# Shaping a minibinder for an MpsC domain protein

A tyrosine near the end of a helix marks one edge of this site, which continues across a short loop and neighbouring helices lined with both nonpolar and charged side chains. The target is an MpsC domain-containing protein from Atribacterota, annotated as part of a Na+-translocating membrane potential-generating system.

Target sequence: MKKKSELESQISSTLIQFEKEYMGRGPVDIKTYLFDDIVFIRLKGVLTKAETQLASGGSKDNRDLIKRVRIELLEKGRPLLEAIIENILNRKVVSLHTDISTRTGERLIIFTLNEPLNDLV

The starting binder has 70 residues and meets the target mainly through its first two helices.

Starting sequence: MSEKERKKMIKEALLEMFMDAKGNPENQEVILKYILKVVGLTSKDRKELRKYAKENGEDLDEMLKKVLNQ

The predicted pose of the binder on its target:
């Protein structure tokens, strides 16, 4: 059985590669947490300088635009992202929840799984 | 901030995202859709993007055709 920390590191490394290859830009930092039937991933630095500047302009419309574009890109990549999680954890993904903070440039990605990860050491 | 300044900032952000997505034409098409919808493309913009796409083995006019047919 693999250790929890090894799986968390493997997911983080693979997600960095996904962000680089699929989204075109890797995050500045990433942290993965596994518990119960949850995969919790926090990515920092996912917005470009231009997006950050646009968001800091104070307009809700600007922030909504940035989020809409990023959500649509994620939806195109969802099958690949879910496959990564499923292959590493030998589980099925039941749901995916995500959002971006335009204030901090962070993305949260949360997967729920079909079975808990209770067998990790 | 003026509407002109806002559109310029939006265009810069979306163009940067388009360039980041090189090698991923599906993502480039999504971003191009938003560029056309929100700010538009000038003849100068189109010329510059066509050159960029060609340098990366991509065809901007084919992408535009796909986006405009949606």

Every structure and outcome here is computed, and none is measured in a laboratory. All mutations are in the binder, and each design is built from and compared with the template, meaning the best design so far.

## Design 1

Leu14, in the binder's first helix, grazes target Val69, while Lys33, in the second, forms a salt bridge with target Glu72. Is Leu14Ile + Lys33Glu expected to increase affinity?

Result: No; a large decrease is expected, and the complex cannot be modelled reliably. Facing Glu72 with another negative charge is a plausible cause, though Ile14 may contribute.

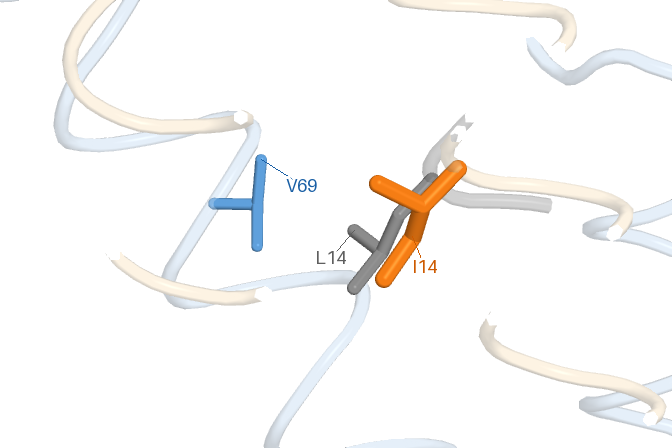
Leu14Ile laid onto the template's pose near target Val69, with the old side chain gray, the new one orange and target residues blue. In every panel, a dashed line is a polar contact in that particular model; the text counts only contacts that most of the models share.

## Design 2

Asp20, in the first helix, forms a salt bridge with Arg25 in the target's loop. Is the Asp20Tyr variant predicted to bind worse than the template?

Result: No, it is predicted to bind better, and becomes the template. Tyr20 lies against target Arg25 and Thr48, while binder Glu16 also loses its salt bridge to Arg25. A broad ring apparently suits this loop surface better than charge pairing does.

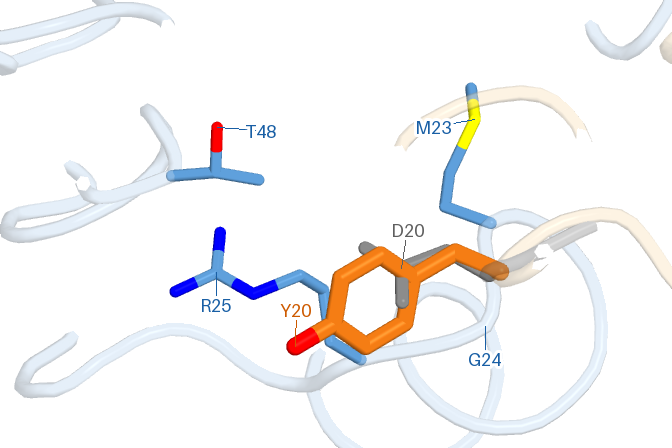
Asp20Tyr with target Met23, Gly24, Arg25 and Thr48.

## Design 3

Met17 reaches from the first helix to target Glu51, Val69 and Arg70. Does Met17Trp strengthen the binder's modelled hold?

Result: No, predicted binding gets much weaker, and no dependable arrangement emerges. The rigid indole is probably too large for a space that flexible methionine can enter.

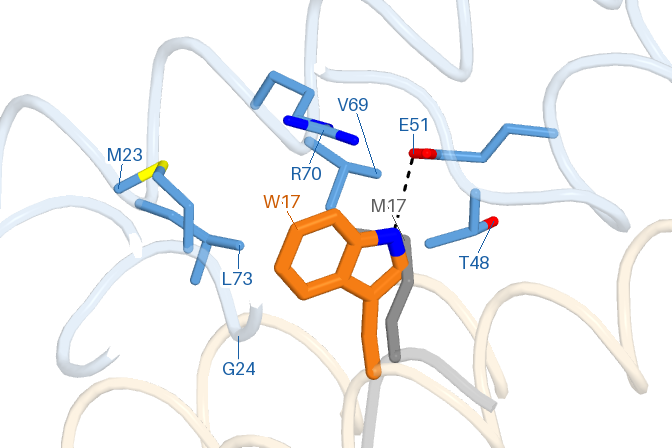
Met17Trp among target Thr48, Glu51, Val69, Arg70 and Leu73.

## Design 4

Met17 touches target Glu51, Val69 and Arg70, while Ala21, a turn further along, has no steady partner. Suppose Met17Ile + Ala21Leu were introduced. What would happen to predicted binding?

Result: It would likely improve, and this becomes the template. Ile17 keeps only target Glu51, but Leu21 reaches target Tyr22, Met23, Gly24 and Leu73, and binder Leu14 settles against target Val69. The added nonpolar contact may explain the gain, although neither mutation is tested alone.

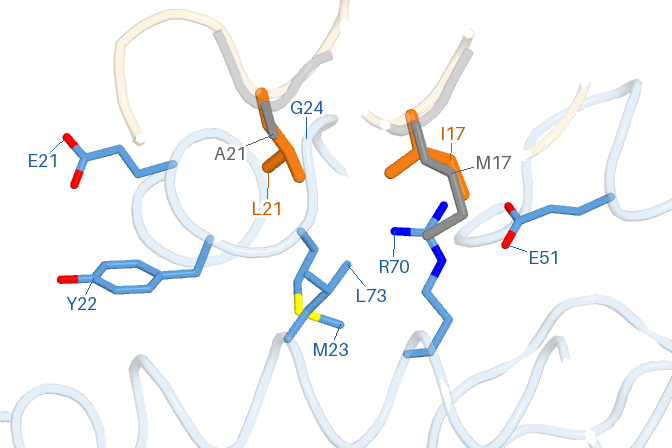
Met17Ile + Ala21Leu with target Tyr22, Met23, Gly24, Glu51 and Leu73.

## Design 5

Ala13, in the first helix, sits against target Ala50, and Leu21 covers target Tyr22, Met23, Gly24 and Leu73. Is Ala13Gly + Leu21Gln expected to increase affinity?

Result: No; a large decrease is expected, with the binder's placement uncertain. Glycine tends to loosen helices and glutamine brings a polar amide to a largely nonpolar patch, so either could be responsible.

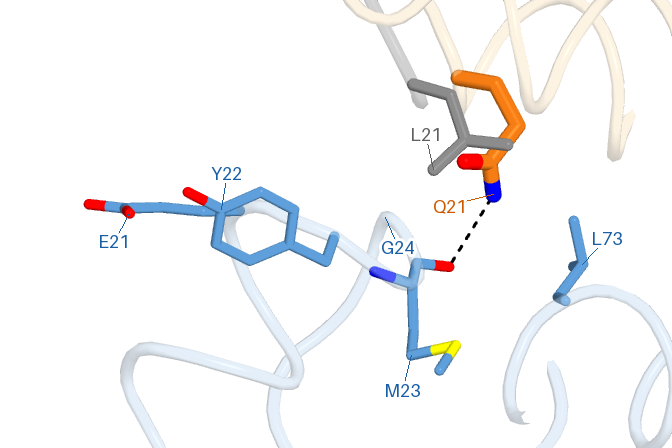
Leu21Gln beside target Tyr22, Met23, Gly24 and Leu73.

## Design 6

Leu21 occupies the patch around target Met23. Tyr34, in the second helix, rests against target Leu65, Arg68 and Val69 and hydrogen-bonds to target Glu72. Is the Leu21Tyr + Tyr34Phe variant predicted to bind worse than the template?

Result: Yes, far worse, and the model finds no convincing complex. Phenylalanine lacks the hydroxyl that bonds to Glu72, and a ring at binder position 21 may crowd the target. The two effects cannot be separated.

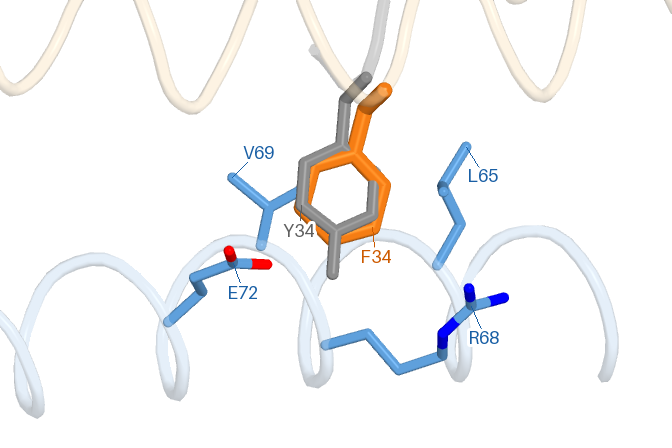
Tyr34Phe with target Leu65, Arg68, Val69 and Glu72.

## Design 7

Ala13 meets target Ala50, and its neighbour Leu14 meets target Val69. Does Ala13Thr + Leu14Asn strengthen the modelled hold?

Result: No, predicted binding gets much weaker, leaving no trustworthy structure. Both mutations put polar groups against nonpolar partners, and both favor helices less, either of which could explain the loss.

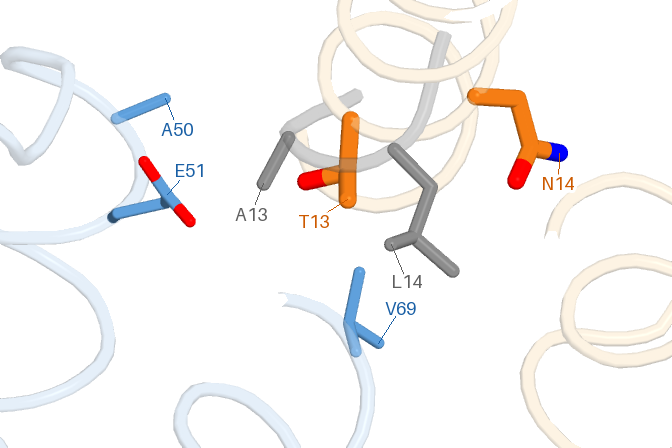
Ala13Thr + Leu14Asn laid onto the template's pose near target Ala50, Glu51 and Val69.

## Design 8

Thr42 lies in a binder loop and makes no lasting contact with the target. Suppose Thr42Ser were introduced. What would happen to predicted binding?

Result: Probably little change at all, so the template stays. Ser42 also remains clear of the target, and a missing methyl group presumably matters little here.

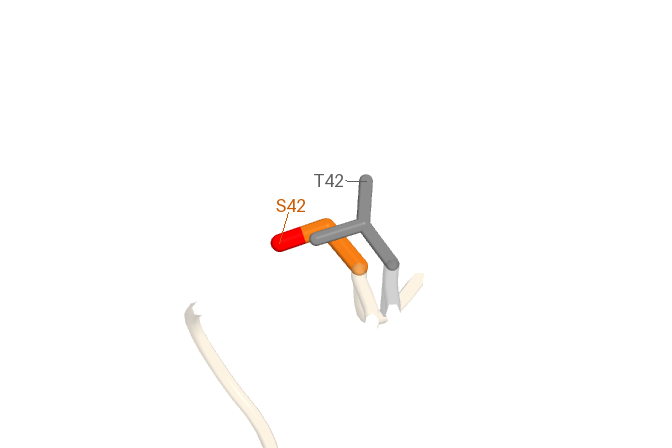
Thr42Ser, with no target residue close enough to be drawn.

## Design 9

Leu14 touches target Val69, and Leu21 touches target Tyr22, Met23, Gly24 and Leu73. Is Leu14Lys + Leu21Phe expected to increase affinity?

Result: No; a large decrease is expected, and the docking is unresolved. A charge beside Val69 could be costly, as could a ring in leucine's place.

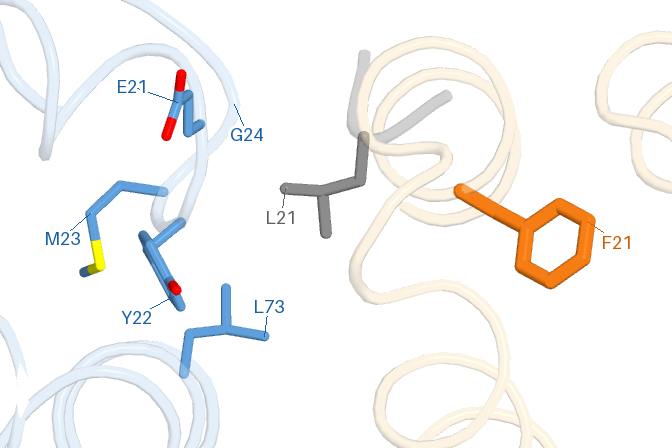
Leu21Phe laid onto the template's pose near target Tyr22, Met23, Gly24 and Leu73.

## Design 10

The methyl group of Ala13 faces target Ala50. Is the Ala13Ser variant predicted to bind worse than the template?

Result: Yes, far worse. Ser13 still touches Ala50, so the contacts alone do not explain the drop. A snug, nonpolar spot that favors a good helix former would fit this outcome and the earlier designs carrying glycine or threonine here.

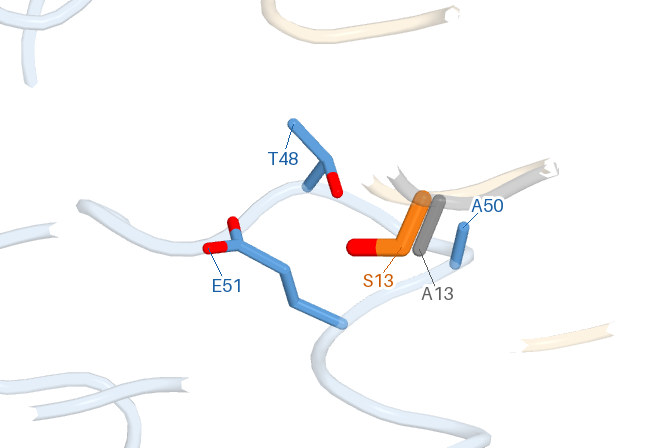
Ala13Ser with target Thr48, Ala50 and Glu51.

## Design 11

Early in the second helix, Asn27 touches target Leu73 and Lys76 and hydrogen-bonds to the backbone of target Tyr22 and Leu73. Further along, Val38 touches target Leu65. Does Asn27Leu + Val38Glu strengthen the modelled hold?

Result: Yes, it strengthens predicted binding, and both mutations enter the template. Leu27 gives up the hydrogen bonds but nestles among target Tyr22, Met23, Leu73 and Lys76, while Glu38 keeps Leu65. Binder Tyr20 gains a hydrogen bond to target Arg70, and binder Leu21 retains only Met23. Filling the nonpolar patch is a plausible reason, though Glu38 may share the credit.

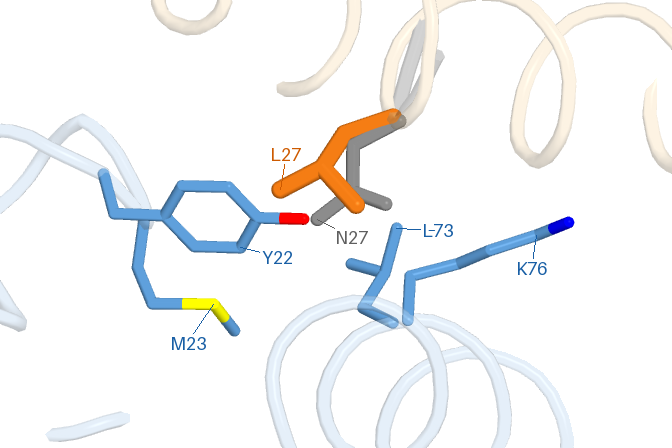
Asn27Leu with target Tyr22, Met23, Leu73 and Lys76.

## Design 12

Ile10, in the first helix, bridges target Leu54 and Leu65. Suppose Ile10Asn were introduced. What would happen to predicted binding?

Result: It would probably weaken greatly, and the model cannot place the binder with confidence. A polar amide between two leucines likely removes a hydrophobic anchor.

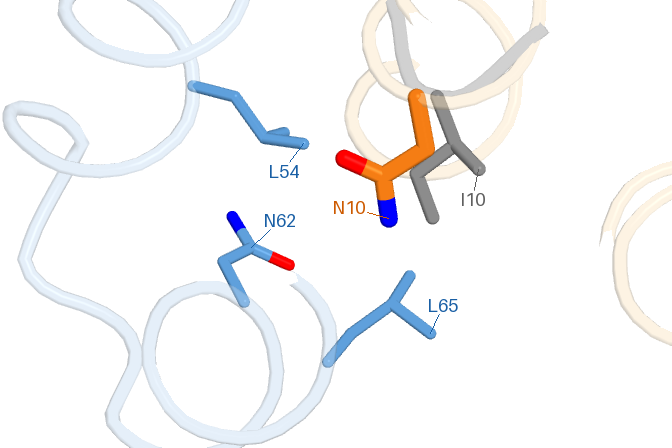
Ile10Asn laid onto the template's pose near target Leu54, Asn62 and Leu65.

## Design 13

Leu27 sits among target Tyr22, Met23, Leu73 and Lys76. Is Leu27Arg expected to increase affinity?

Result: No; a decrease is expected. Arg27 keeps three of these partners and hydrogen-bonds to the Lys76 backbone, but misses Met23. Binder Tyr20, Asn24 and Glu26 also lose hydrogen bonds to the target. Arginine's long stem seems only a partial substitute for leucine.

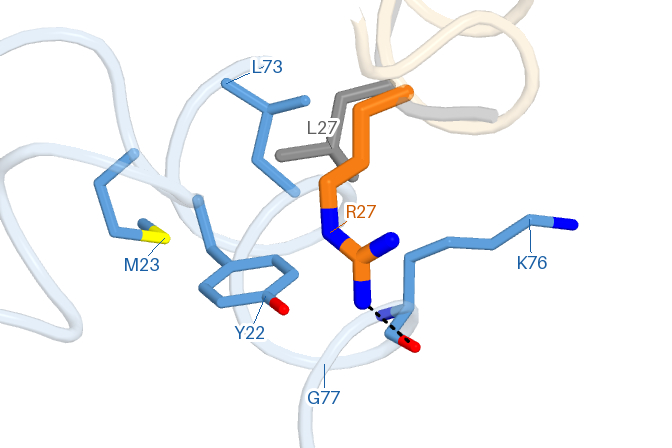
Leu27Arg with target Tyr22, Met23, Leu73, Lys76 and Gly77.

## Design 14

The template again has Leu27 against target Tyr22, Met23, Leu73 and Lys76. Is the Leu27Ile variant predicted to bind worse?

Result: Yes, far worse. Ile27 only brushes Tyr22, Leu73 and Lys76, and binder Glu26 loses its contacts with target Tyr22 and Lys76. Shape appears to matter beyond hydrophobicity: isoleucine branches next to the backbone, unlike leucine, arginine or asparagine, and may fit this space poorly.

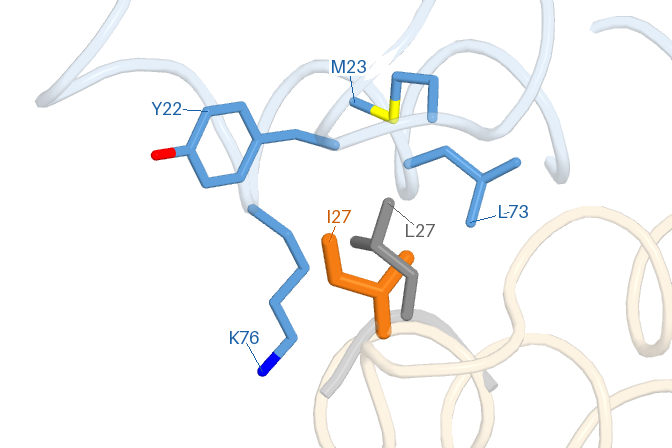
Leu27Ile with target Tyr22, Met23, Leu73 and Lys76.

## Design 15

Glu16 touches target Thr48, while Tyr20 lies along target Gly24 and Arg25 and hydrogen-bonds to target Arg70. Does Glu16Ala + Tyr20Trp strengthen the modelled hold?

Result: No, predicted binding gets much weaker. Ala16 has no steady partner, and Trp20 covers target Gly24, Arg25 and Thr48 without bonding to Arg70. Binder Asn24 and Glu26 also lose hydrogen bonds to target Tyr22. These losses may outweigh the larger ring, but neither mutation can be singled out.

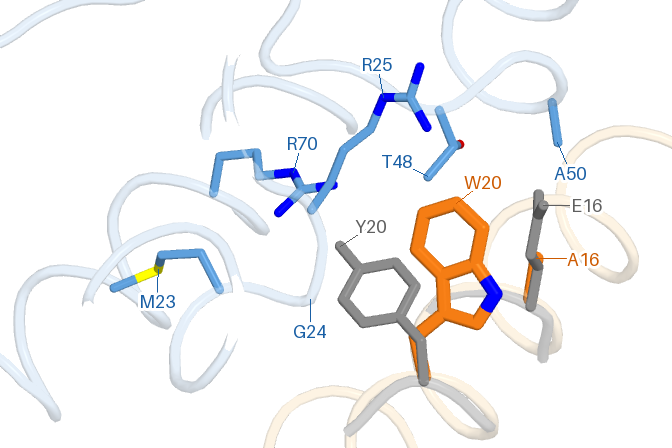
Glu16Ala + Tyr20Trp with target Gly24, Arg25, Thr48 and Arg70.

## Design 16

Glu16 rests against target Thr48, and Tyr34 spans target Leu65, Arg68, Val69 and Glu72. Suppose Glu16Lys + Tyr34Asn were introduced. What would happen to predicted binding?

Result: It would probably weaken sharply, with no reliable complex to inspect. Asparagine seems too short to replace the ring, and Lys16 may be repelled by nearby target Arg25.

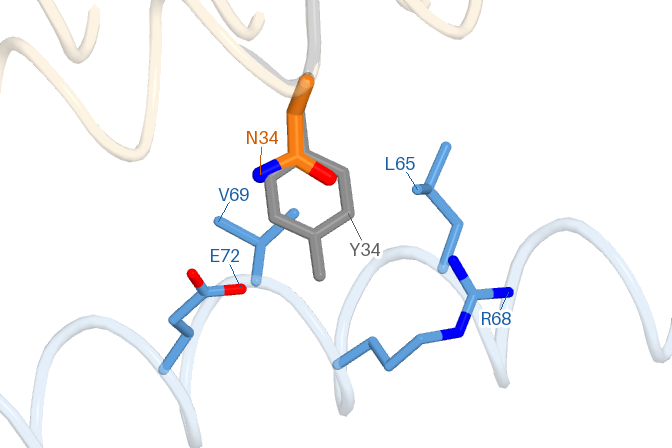
Tyr34Asn laid onto the template's pose near target Leu65, Arg68, Val69 and Glu72.

## Design 17

In the current template, Leu21 touches only target Met23. Is Leu21Trp expected to increase affinity?

Result: No; a large decrease is expected. Trp21 reaches more of the target, adding Tyr22, Gly24 and Leu73, but binder Tyr20, Asn24 and Glu26 lose their hydrogen bonds to it. The ring may push its neighbours out of position, which would also fit the earlier designs with tyrosine or phenylalanine here.

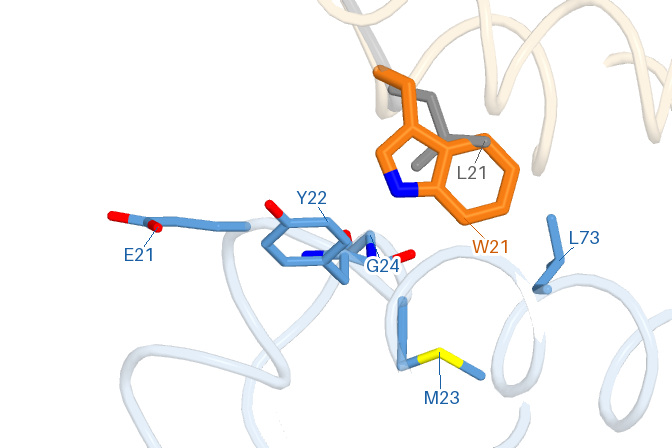
Leu21Trp with target Tyr22, Met23, Gly24 and Leu73.

## Design 18

Arg6, early in the first helix, hydrogen-bonds to target Asn62. Glu26, in the second, hydrogen-bonds to target Tyr22 and touches target Lys76. Is the Arg6Trp + Glu26Lys variant predicted to bind worse than the template?

Result: Yes, it is predicted to be worse. Trp6 lies against target Leu54, Gly57 and Gly58, and Lys26 finds no steady partner. Either lost hydrogen bond could matter, as could a positive charge near Lys76.

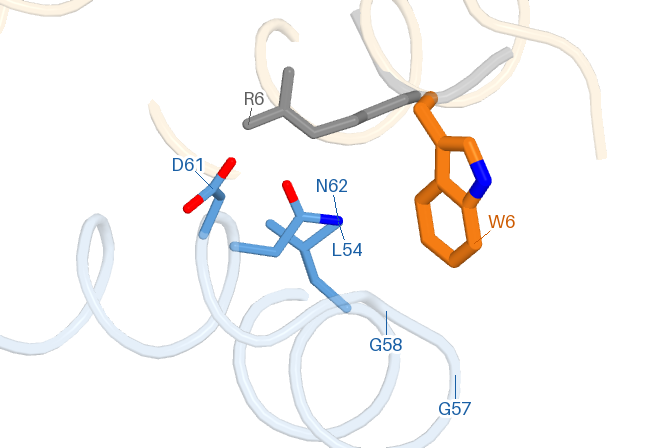
Arg6Trp with target Leu54, Gly57, Gly58, Asp61 and Asn62.

## Design 19

Ile31, in the second helix, touches target Leu73. Does Ile31Leu strengthen the modelled hold?

Result: No, predicted binding stays roughly where it was, and the template is kept. Leu31 makes the same contact, suggesting that this spot accepts either branching pattern.

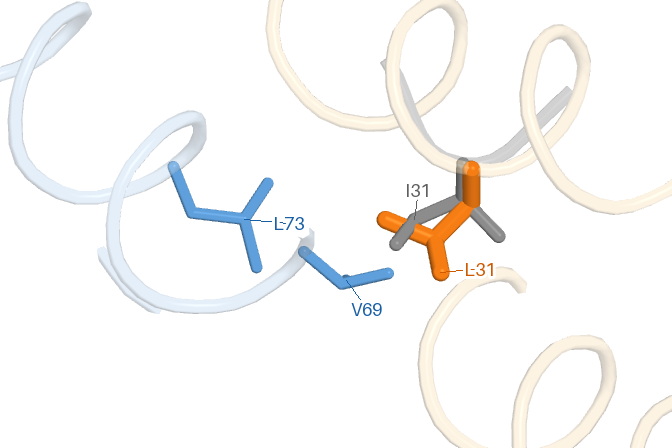
Ile31Leu with target Val69 and Leu73.

## What the target asks of a binder

The best overall is design 11, carrying Met17Ile + Asp20Tyr + Ala21Leu + Asn27Leu + Val38Glu. Its interface is modelled with confidence, and it is predicted to bind far better than the start.

Final sequence: MSEKERKKMIKEALLEIFMYLKGNPELQEVILKYILKEVGLTSKDRKELRKYAKENGEDLDEMLKKVLNQ

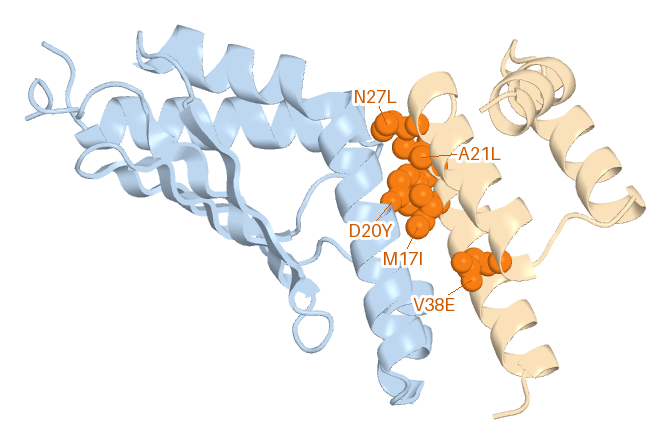
The final complex, with the target pale blue, the binder pale orange and side chains that differ from the start as orange spheres.

The predictions favor a closely fitted nonpolar core. On the binder, that means Ile10 between target Leu54 and Leu65, a small Ala13 against target Ala50, and Leu21 and Leu27 at the patch around target Met23. Leu14 against target Val69 and a moderately sized residue at binder position 17 complete this surface, and binder position 31 accepts isoleucine or leucine.

Around the core, they favor binder Tyr20, which lies along the target's loop and bonds to target Arg70. They also support keeping binder Tyr34 and Lys33 facing target Glu72, Glu26 at target Tyr22, Glu16 at target Thr48 and Arg6 at target Asn62, although these are changed only in pairs, so their individual worth is uncertain.

The predictions disfavor polar side chains at binder positions 10 and 13, tryptophan at 17 or 21, and isoleucine or arginine at 27. Paired mutations add caution about other rings at 21, polar groups at 14 and charge reversals at the rim. Touching more of this target appears to help only when the side chain fits the space.